# Tuning a minibinder against NusG

The bacterial transcription termination/antitermination protein NusG poses a mixed chemical problem. The site offers an exposed stretch of backbone, a patch of aromatic and aliphatic side chains, and a rim rich in acidic residues. A binder must supply hydrogen bonds, nonpolar packing and suitable charges from a single fold.

Target sequence: MDDVEVAADSGEESGEESSAPPRQWYIVHTYSGYEERVRETLRQRAEAHGLGHAFGEVRIPTETIVELKGGKKRETQRKFFPGYILVEIECEQRGDGRLKISDQAWHVVKNTPKVTGFVGTGKEPTPLDQAEVDAIIEKVVTAKEKPKPKYLFEKGELVKIVDGPFNNFTGTVEEINLDRSTLKVMVTIFGRQTPVELEFLQVQKT

Starting minibinder, 74 residues: GRERPVVLYVEKRDVRLSARQARLLRRFGRDPESLSPEERREVRRLKRRIFRGRSRVVEQLMLPVLFRALERAQ

Predicted starting complex, target first:
Amino acid sequence: MDDVEVAADSGEESGEESSAPPRQWYIVHTYSGYEERVRETLRQRAEAHGLGHAFGEVRIPTETIVELKGGKKRETQRKFFPGYILVEIECEQRGDGRLKISDQAWHVVKNTPKVTGFVGTGKEPTPLDQAEVDAIIEKVVTAKEKPKPKYLFEKGELVKIVDGPFNNFTGTVEEINLDRSTLKVMVTIFGRQTPVELEFLQVQKT
Amino acid sequence: GRERPVVLYVEKRDVRLSARQARLLRRFGRDPESLSPEERREVRRLKRRIFRGRSRVVEQLMLPVLFRALERAQ
């Protein structure tokens, strides 16, 4: 008797499945360099407060960077979102229909050493929507798929501009801002040295 | 009335926006081409205040979240 195919997928499960509390992603600010420690401490504190079920994944966004040291390539992991972690937390529906984390979960996060607070307005954490989560996840995947070389520029070095309004101009590196991935390049225009701020990707070693 | 200042928390300090500044940023998020040149300069100043010293990547990823936070604070 093999006639059980019709009733296998009539959607009678919808009510049961939707009873699980939803989870949302939040951005939590930490002191830079403490992201991994905060992840571990947060997990331990959540468990100790009986909230292990309320905390899902904790993501620390990184990208792979290729460095040239002594003429050899070396891969390292770099946090492209330093001082921030993504935390998945169980939410409760409020009377106004909005989803919000419980006060208990809020305090577990806020009181974790080296956490400064949730990104948001006032004391209300702003959840990430799906497009924002996808954008951050896609950035991490893109970095792993194609490791970025660390650009090794030196003050005084001659570079060629390969993008932007000064394309094909040549100039001398005057300043390097590694945190912003920018250069200040002195370009000679009509006999005058003119400072131009450029991104690392807009220039090429000559 | 319904116009209210907004306090953003992005890094370890509060950033206070007047009701007008919050509305301006909301307009920028919804329709950046509707802004006058003076309004675009003001948005640039506000972004510098919010993201002081952070990389462009952090700013680009955080801006949509901040726009949503501003919409929810209405």
């Amino acid at each position: 008797m093999d006639d059980v195919e019709v009733a296998a997928d009539s959607g009678e499960e919808s009510g049961e499945e939707s009873s699980a509390p939803p989870r949302q992603w939040y951005i939590v600010h930490t002191y830079s360099g403490y992201e991994e420690r905060v992840r571990e401490t947060l997990r331990q504190r959540a468990e100790a407060h009986g909230l292990g079920h309320a905390f899902g994944e904790v993501r620390i966004p990184t990208e792979t960077i290729v460095e040239l040291k002594g003429g050899k390539k070396r891969e390292t992991q770099r946090k492209f979102f330093p001082g921030y972690i993504l935390v998945e937390i169980e939410c409760e529906q409020r009377g106004d229909g909005r989803l919000k984390i419980s006060d208990q979960a809020w305090h577990v996060v806020k009181n974790t050493p080296k956490v400064t607070g949730f990104v948001g307005t006032g004391k209300e954490p702003t959840p990430l929507d799906q497009a924002e989560v996808d954008a951050i996840i896609e950035k991490v995947v893109t970095a792993k798929e194609k490791p970025k070389p660390k650009y090794l520029f030196e003050k005084g070095e001659l570079v060629k501009i390969v993008d932007g309004p000064f394309n094909n101009f040549t100039g001398t590196v005057e300043e390097i801002n590694l945190d912003r991935s920018t250069l200040k390049v002195m370009v000679t225009i009509f006999g005058r040295q003119t400072p131009v701020e450029l991104e690392f990707l807009q220039v090429q070693k000559t | 009335g319904r116009e209210r200042p907004v306090v953003l928390y992005v890094e370890k300090r509060d950033v206070r926006l007047s009701a007008r500044q919050a509305r301006l940023l909301r307009r920028f998020g919804r329709d950046p081409e509707s802004l006058s040149p003076e309004e675009r300069r003001e948005v640039r100043r506000l972004k510098r205040r919010i993201f002081r010293g952070r990389s462009r990547v952090v700013e680009q990823l955080m801006l949509p979240v901040l726009f949503r936070a501003l919409e929810r604070a209405q």

All structures and binding outcomes here are predictions, with no experiment behind them.

At the start, the binder's first strand pairs with the target's backbone at Gly120 and Gly122. Its third helix lies across target Ile27, Phe80 and Phe81 and runs on toward Asp129 and Glu132. Each mutant is built from the current lead, the best design so far, and compared with it.

## 1. K12R + R68Q

In our computational screen, K12R + R68Q is predicted to weaken binding sharply. Binder Lys12 packs on target Tyr31 and Thr116, while Arg68, on the third helix, forms salt bridges with target Asp129 and Glu132. Arginine keeps the charge at 12, but glutamine removes it at 68, which is the likelier problem. The mutant cannot be placed reliably on the target.

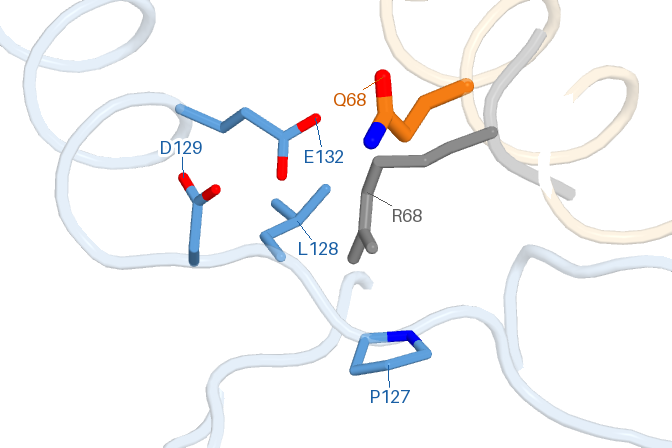
R68Q, with the old side chain in gray, the new one in orange, and target Pro127, Leu128, Asp129 and Glu132 in blue. These views use one predicted model apiece and draw its polar contacts as dashes; the text counts only contacts that most of the models share.

## 2. L8A + L61M

L8A + L61M is computed to be very unfavorable for binding. Leu8, on the binder's strand, only grazes the target, whereas Leu61 nestles against target Phe80, Phe81 and Ile136. Flexible methionine may fit that patch less well, or alanine may undermine the strand. With no trustworthy model of the complex, the cause stays open.

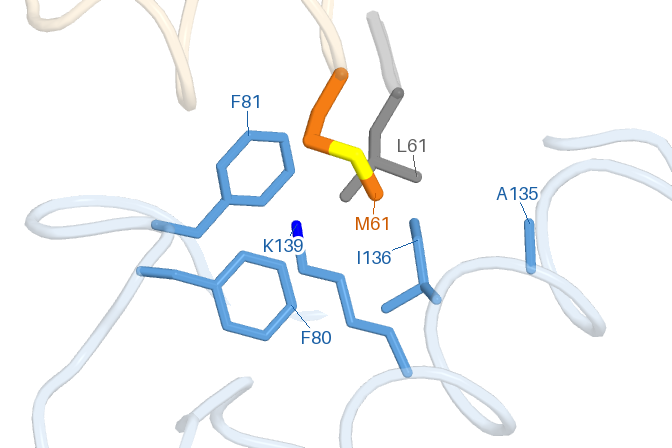
L61M beside target Phe80, Phe81, Ala135 and Ile136.

## 3. E11R + R56H + R68Y

Set against the current lead, E11R + R56H + R68Y is expected to bind far more weakly, and it finds no convincing binding mode. The binder's loop residue Glu11 rests on target His29, and Arg56 has no stable partner. Tyrosine at 68 cannot replace the salt bridges, though the charge reversal at 11 could also contribute.

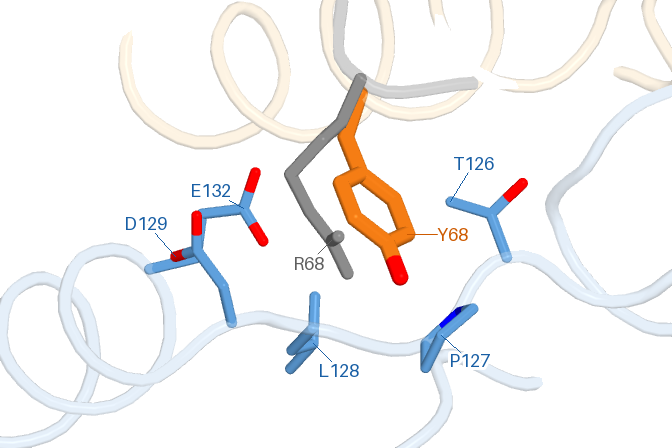
R68Y laid onto the earlier pose, near target Pro127, Asp129 and Glu132.

## 4. E11H + M62L

With E11H + M62L in place, the modelled binder appears to outbind the current lead by a wide margin. His11 hydrogen-bonds to target His29, where glutamate merely packed. On the third helix, Leu62 keeps methionine's contacts with target Ile27, Phe81 and Tyr84 but gives up Val119, and binder Lys12 leaves target Thr116. The new hydrogen bond, a less flexible nonpolar side chain, or both may explain the gain. This mutant becomes the current lead.

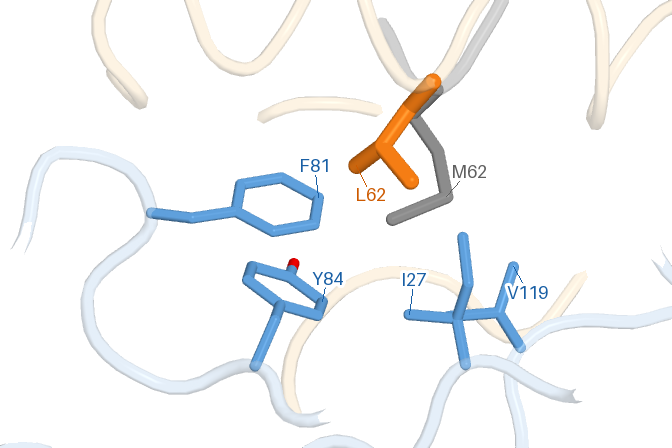
M62L among target Ile27, Phe81, Tyr84 and Val119.

## 5. Y9L + L61Q

Y9L + L61Q is predicted to weaken binding. Tyr9, on the binder's strand, packs on target Thr116 and Gly117 and hydrogen-bonds to Thr116. Leucine keeps the backbone pairing with Gly120 but loses those side-chain contacts. Polar Gln61 holds on to target Phe81 while dropping Phe80 and Ile136, so both swaps plausibly cost something.

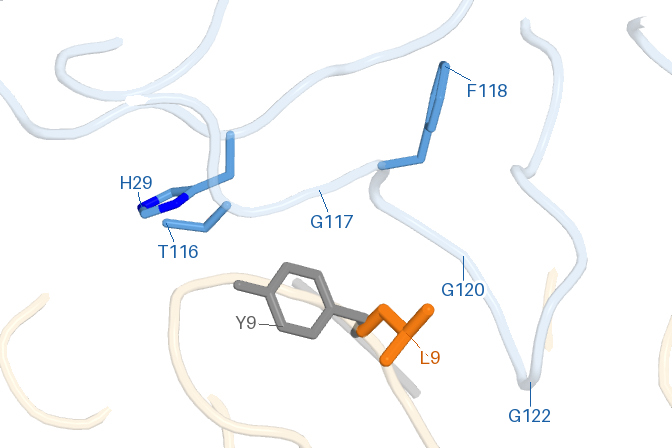
Y9L near target Thr116, Gly117, Gly120 and Gly122.

## 6. L8F + R72Q

The calculations mark L8F + R72Q as unfavorable for binding. Binder Phe8 packs on target Gly120 and Thr121, which leucine only brushed. At the end of the third helix, Gln72 keeps the backbone hydrogen bond to target Arg98 but loses arginine's packing on Pro127. Neither the added strand contact nor removing a like charge near Arg98 yields a net gain.

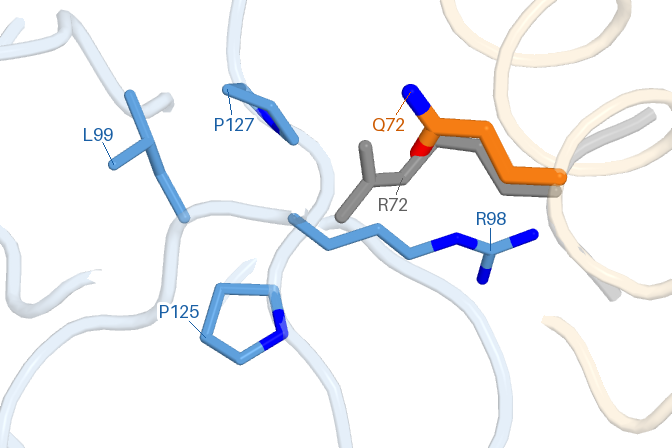
R72Q near target Arg98 and Pro127.

## 7. L62D + R72N

Compared with the current lead, L62D + R72N is expected to bind much more weakly, and no dependable complex emerges. Aspartate would put a charge where binder Leu62 meets target Ile27, Phe81 and Tyr84, and stripping water from a carboxylate there is probably costly. Asn72 may also be too short to reach target Pro127.

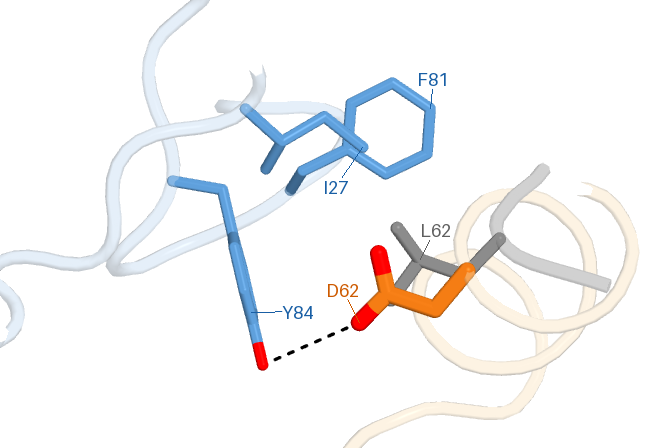
L62D facing target Ile27, Phe81 and Tyr84.

## 8. G53W + A69H

With G53W + A69H, the binder appears in the model to fall far short of the current lead. Loop position 53 has no lasting target contact as either residue. Ala69 sits against target Thr126, but the larger histidine meets Thr121 instead. The binder shifts: its Arg56 finds target Glu63 and Phe80, while its Val6, Tyr9 and Val58 lose packing. Crowding at 69 or lost flexibility at 53 could be responsible.

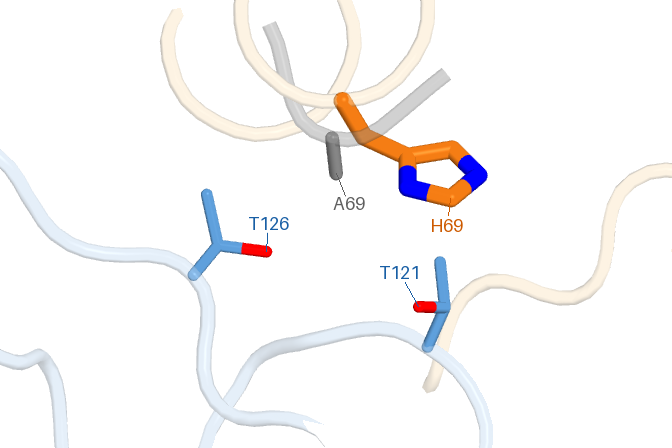
A69H with target Thr121 and Thr126.

## 9. R54Y + R68G

In our screen, R54Y + R68G is predicted to weaken binding severely, leaving the binder's position uncertain. Its loop residue Arg54 has only a glancing contact with target Tyr84 to lose. Glycine at 68, however, removes the salt bridges and the side-chain hydrogen bond to the backbone of target Pro127, and it tends to destabilize helices.

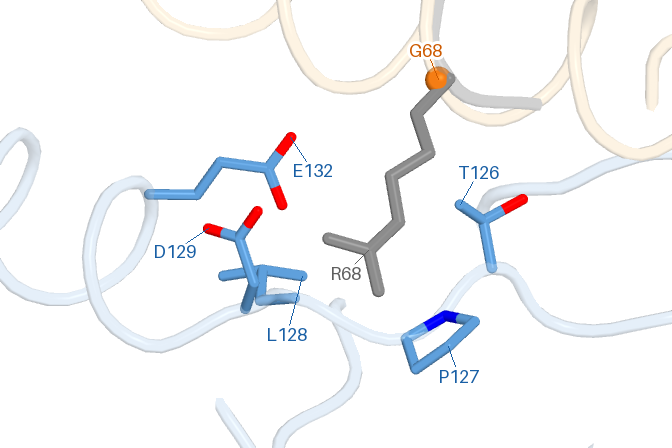
R68G laid onto the earlier pose, near target Pro127, Asp129 and Glu132.

## 10. L8E + V10A

L8E + V10A is computed to be strongly unfavorable for binding. Glu8 hardly meets the target, and Ala10 lacks valine's backbone hydrogen bond to target Tyr84. The changes spread along the binder's strand: Val7 unpairs from target Gly122, Val6 leaves Thr121, and Tyr9 loses its bond to the Thr116 backbone. Both new residues favor strands less than the old ones, which may loosen the pairing.

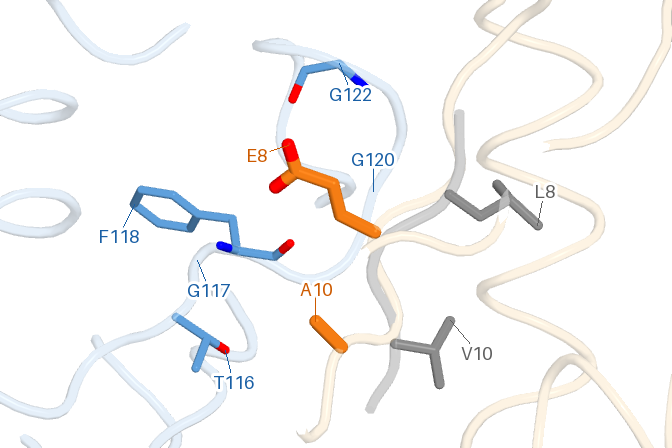
L8E and V10A near target Thr116, Gly120 and Gly122, with the old binder laid onto the new pose.

## 11. Y9R + R68D

Next to the current lead, Y9R + R68D is expected to bind far more weakly and has no credible docked structure. Arginine removes the binder's aromatic ring from target Thr116 and Gly117. Asp68 would face target Asp129 and Glu132, presumably turning attraction into repulsion.

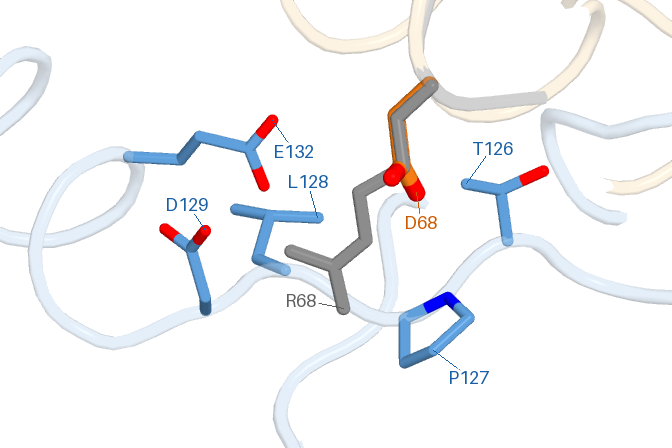
R68D laid onto the earlier pose, near target Asp129 and Glu132.

## 12. V10A + L62V

With V10A + L62V, the modelled binder appears roughly to match the current lead. This time Ala10 keeps the backbone hydrogen bond to target Tyr84, suggesting that L8E drove the earlier disruption. Val62 reaches only Phe81 of leucine's target partners, so a smaller nonpolar residue seems tolerable. The lead is unchanged.

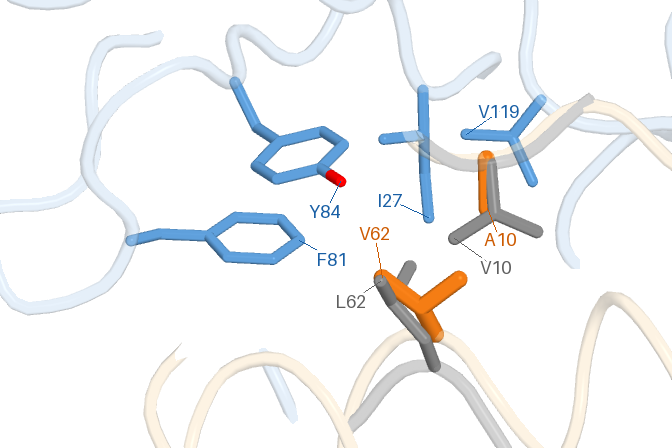
L62V and V10A with target Ile27, Phe81, Tyr84 and Val119.

## 13. K47R + R56P

K47R + R56P is predicted to strengthen binding. Neither old residue holds a steady target contact. Now Arg47, on the second helix, packs on target Tyr151 and hydrogen-bonds to its backbone, despite the like charge of nearby Lys205. Pro56 packs on target Leu152 and Phe153, and it sits at the start of the third helix, where proline is well tolerated.

The pose shifts, bringing binder Phe28 onto target Tyr151 and pairing binder Arg44 and Glu59 with target Glu154 and Lys205, respectively. This added surface probably explains the gain, though neither swap can be credited alone. The mutant becomes the current lead.

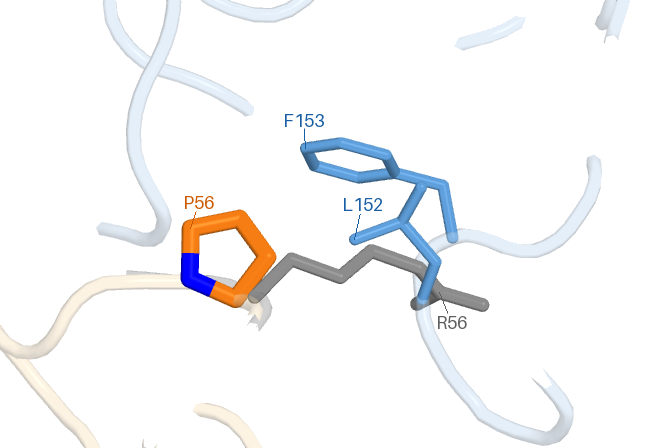
R56P against target Leu152 and Phe153, with the old binder laid onto the new pose.

## 14. R47M + R72W

The model finds R47M + R72W unfavorable for binding. Met47 loses hold of target Tyr151, and as the binder shifts, its Phe28, Arg44 and Pro56 give up contacts in the same region. Trp72 packs on target Arg98 and Pro127 but cannot keep the salt bridge that arginine makes with Glu124 in the lead. Losses at either site could explain the decline.

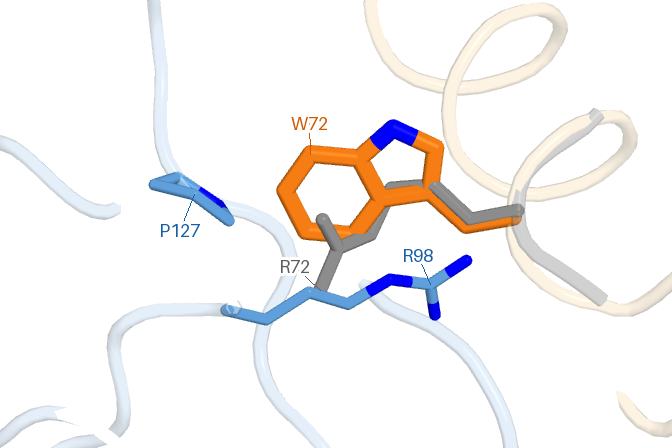
R72W beside target Arg98 and Pro127, with the old binder laid onto the new pose.

## 15. Q60A + V65K

Relative to the current lead, Q60A + V65K is expected to bind much more weakly, with no reliable placement. On the binder's third helix, Gln60 touches target Pro149, and Val65 fits against Thr126, Leu128 and Glu132. Lysine might seem a good partner for that glutamate, but a long, charged chain probably fits poorly where compact valine packs.

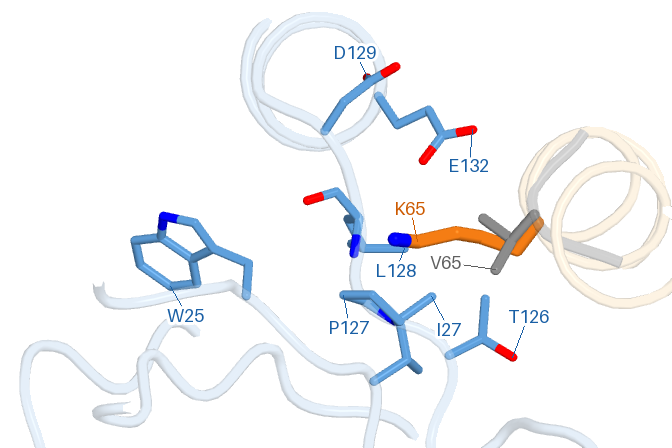
V65K laid onto the earlier pose, near target Thr126, Leu128 and Glu132.

## 16. H11N + K12G + R54Q

With H11N + K12G + R54Q, the modelled binder appears to outbind the current lead. All three swaps lie in loops. His11 and Lys12 packed on target His29, and Lys12 also on Tyr31. Now the backbone of Gly12 hydrogen-bonds to His29, and that of Asn11 takes over the bond to target Tyr84 from binder Val10. Gln54 packs on and hydrogen-bonds to Tyr84, which arginine only skimmed.

Asparagine and glycine accept unusual backbone angles, which may let their loop settle against the target, though the swaps' separate effects are unknown. This mutant becomes the current lead.

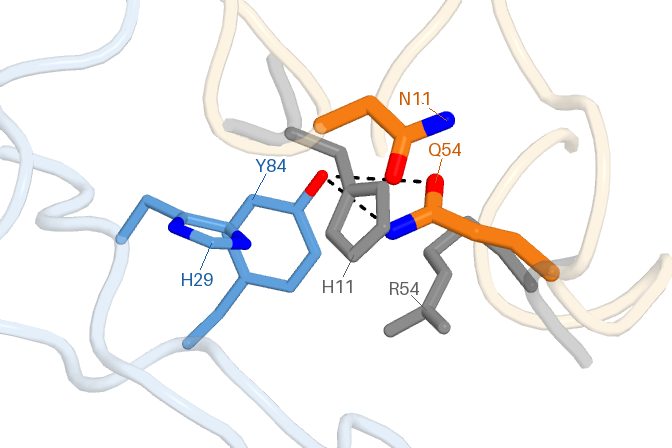
R54Q and H11N with target His29 and Tyr84.

## 17. Q54F + E59Q + R68I

In our screen, Q54F + E59Q + R68I is predicted to weaken binding greatly, and no clear bound arrangement remains. Each swap removes a polar capability. Phe54 cannot make the side-chain hydrogen bond to target Tyr84, Gln59 lacks the charge to pair with target Lys205, and Ile68 offers none to target Asp129 and Glu132.

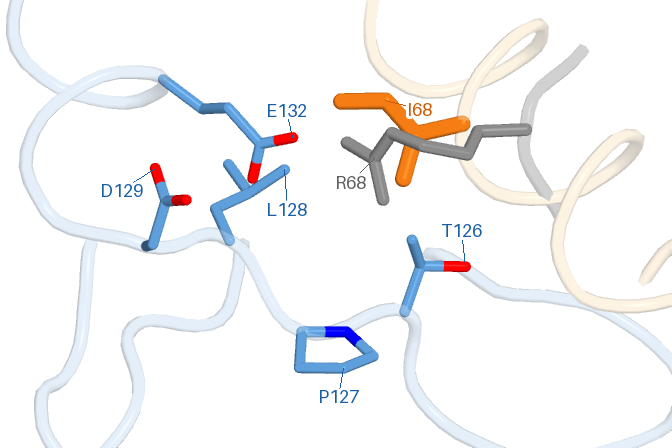
R68I laid onto the earlier pose, near target Pro127, Asp129 and Glu132.

## The resulting design

The best design overall is mutant 16, which carries E11N + K12G + K47R + R54Q + R56P + M62L relative to the start. It is predicted to bind far better than the starting design, with a confidently modelled interface.

Final sequence: GRERPVVLYVNGRDVRLSARQARLLRRFGRDPESLSPEERREVRRLRRRIFRGQSPVVEQLLLPVLFRALERAQ

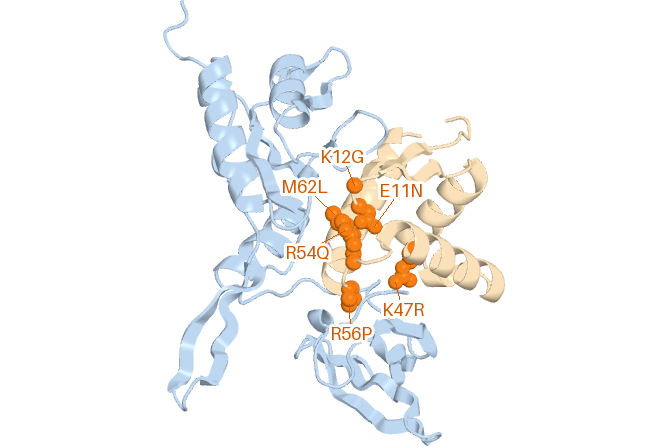
The final complex, with the target in pale blue, the binder in pale orange and the side chains that differ from the start as orange spheres.

## What this target wants

The predictions favor a binder strand paired with target Gly120 and Gly122, with Tyr9 reaching Thr116 and leucine retained at 8. They also favor loops that hydrogen-bond to target His29 and Tyr84, as binder Asn11, Gly12 and Gln54 do.

Along the third helix, they favor nonpolar side chains: leucine at 61 and 62 against the patch around target Phe81 (valine also seems acceptable at 62), and compact Val65 and Ala69 near target Thr126. Arginine is preferred at 68, facing target Asp129 and Glu132, and at 72, by target Glu124 and Pro127. Every mutant lacking Arg68 fares far worse in the calculations, although each carries other swaps too.

Binder Arg47 and Pro56 together extend the modelled interface to the region around target Tyr151 and Phe153, supported by salt bridges from binder Arg44 and Glu59. Since no swap is tested alone, these preferences are inferences. On that basis, the predictions argue against charge at 8, 62 or 65, bulk at 69, and any loss of positive charge at 68.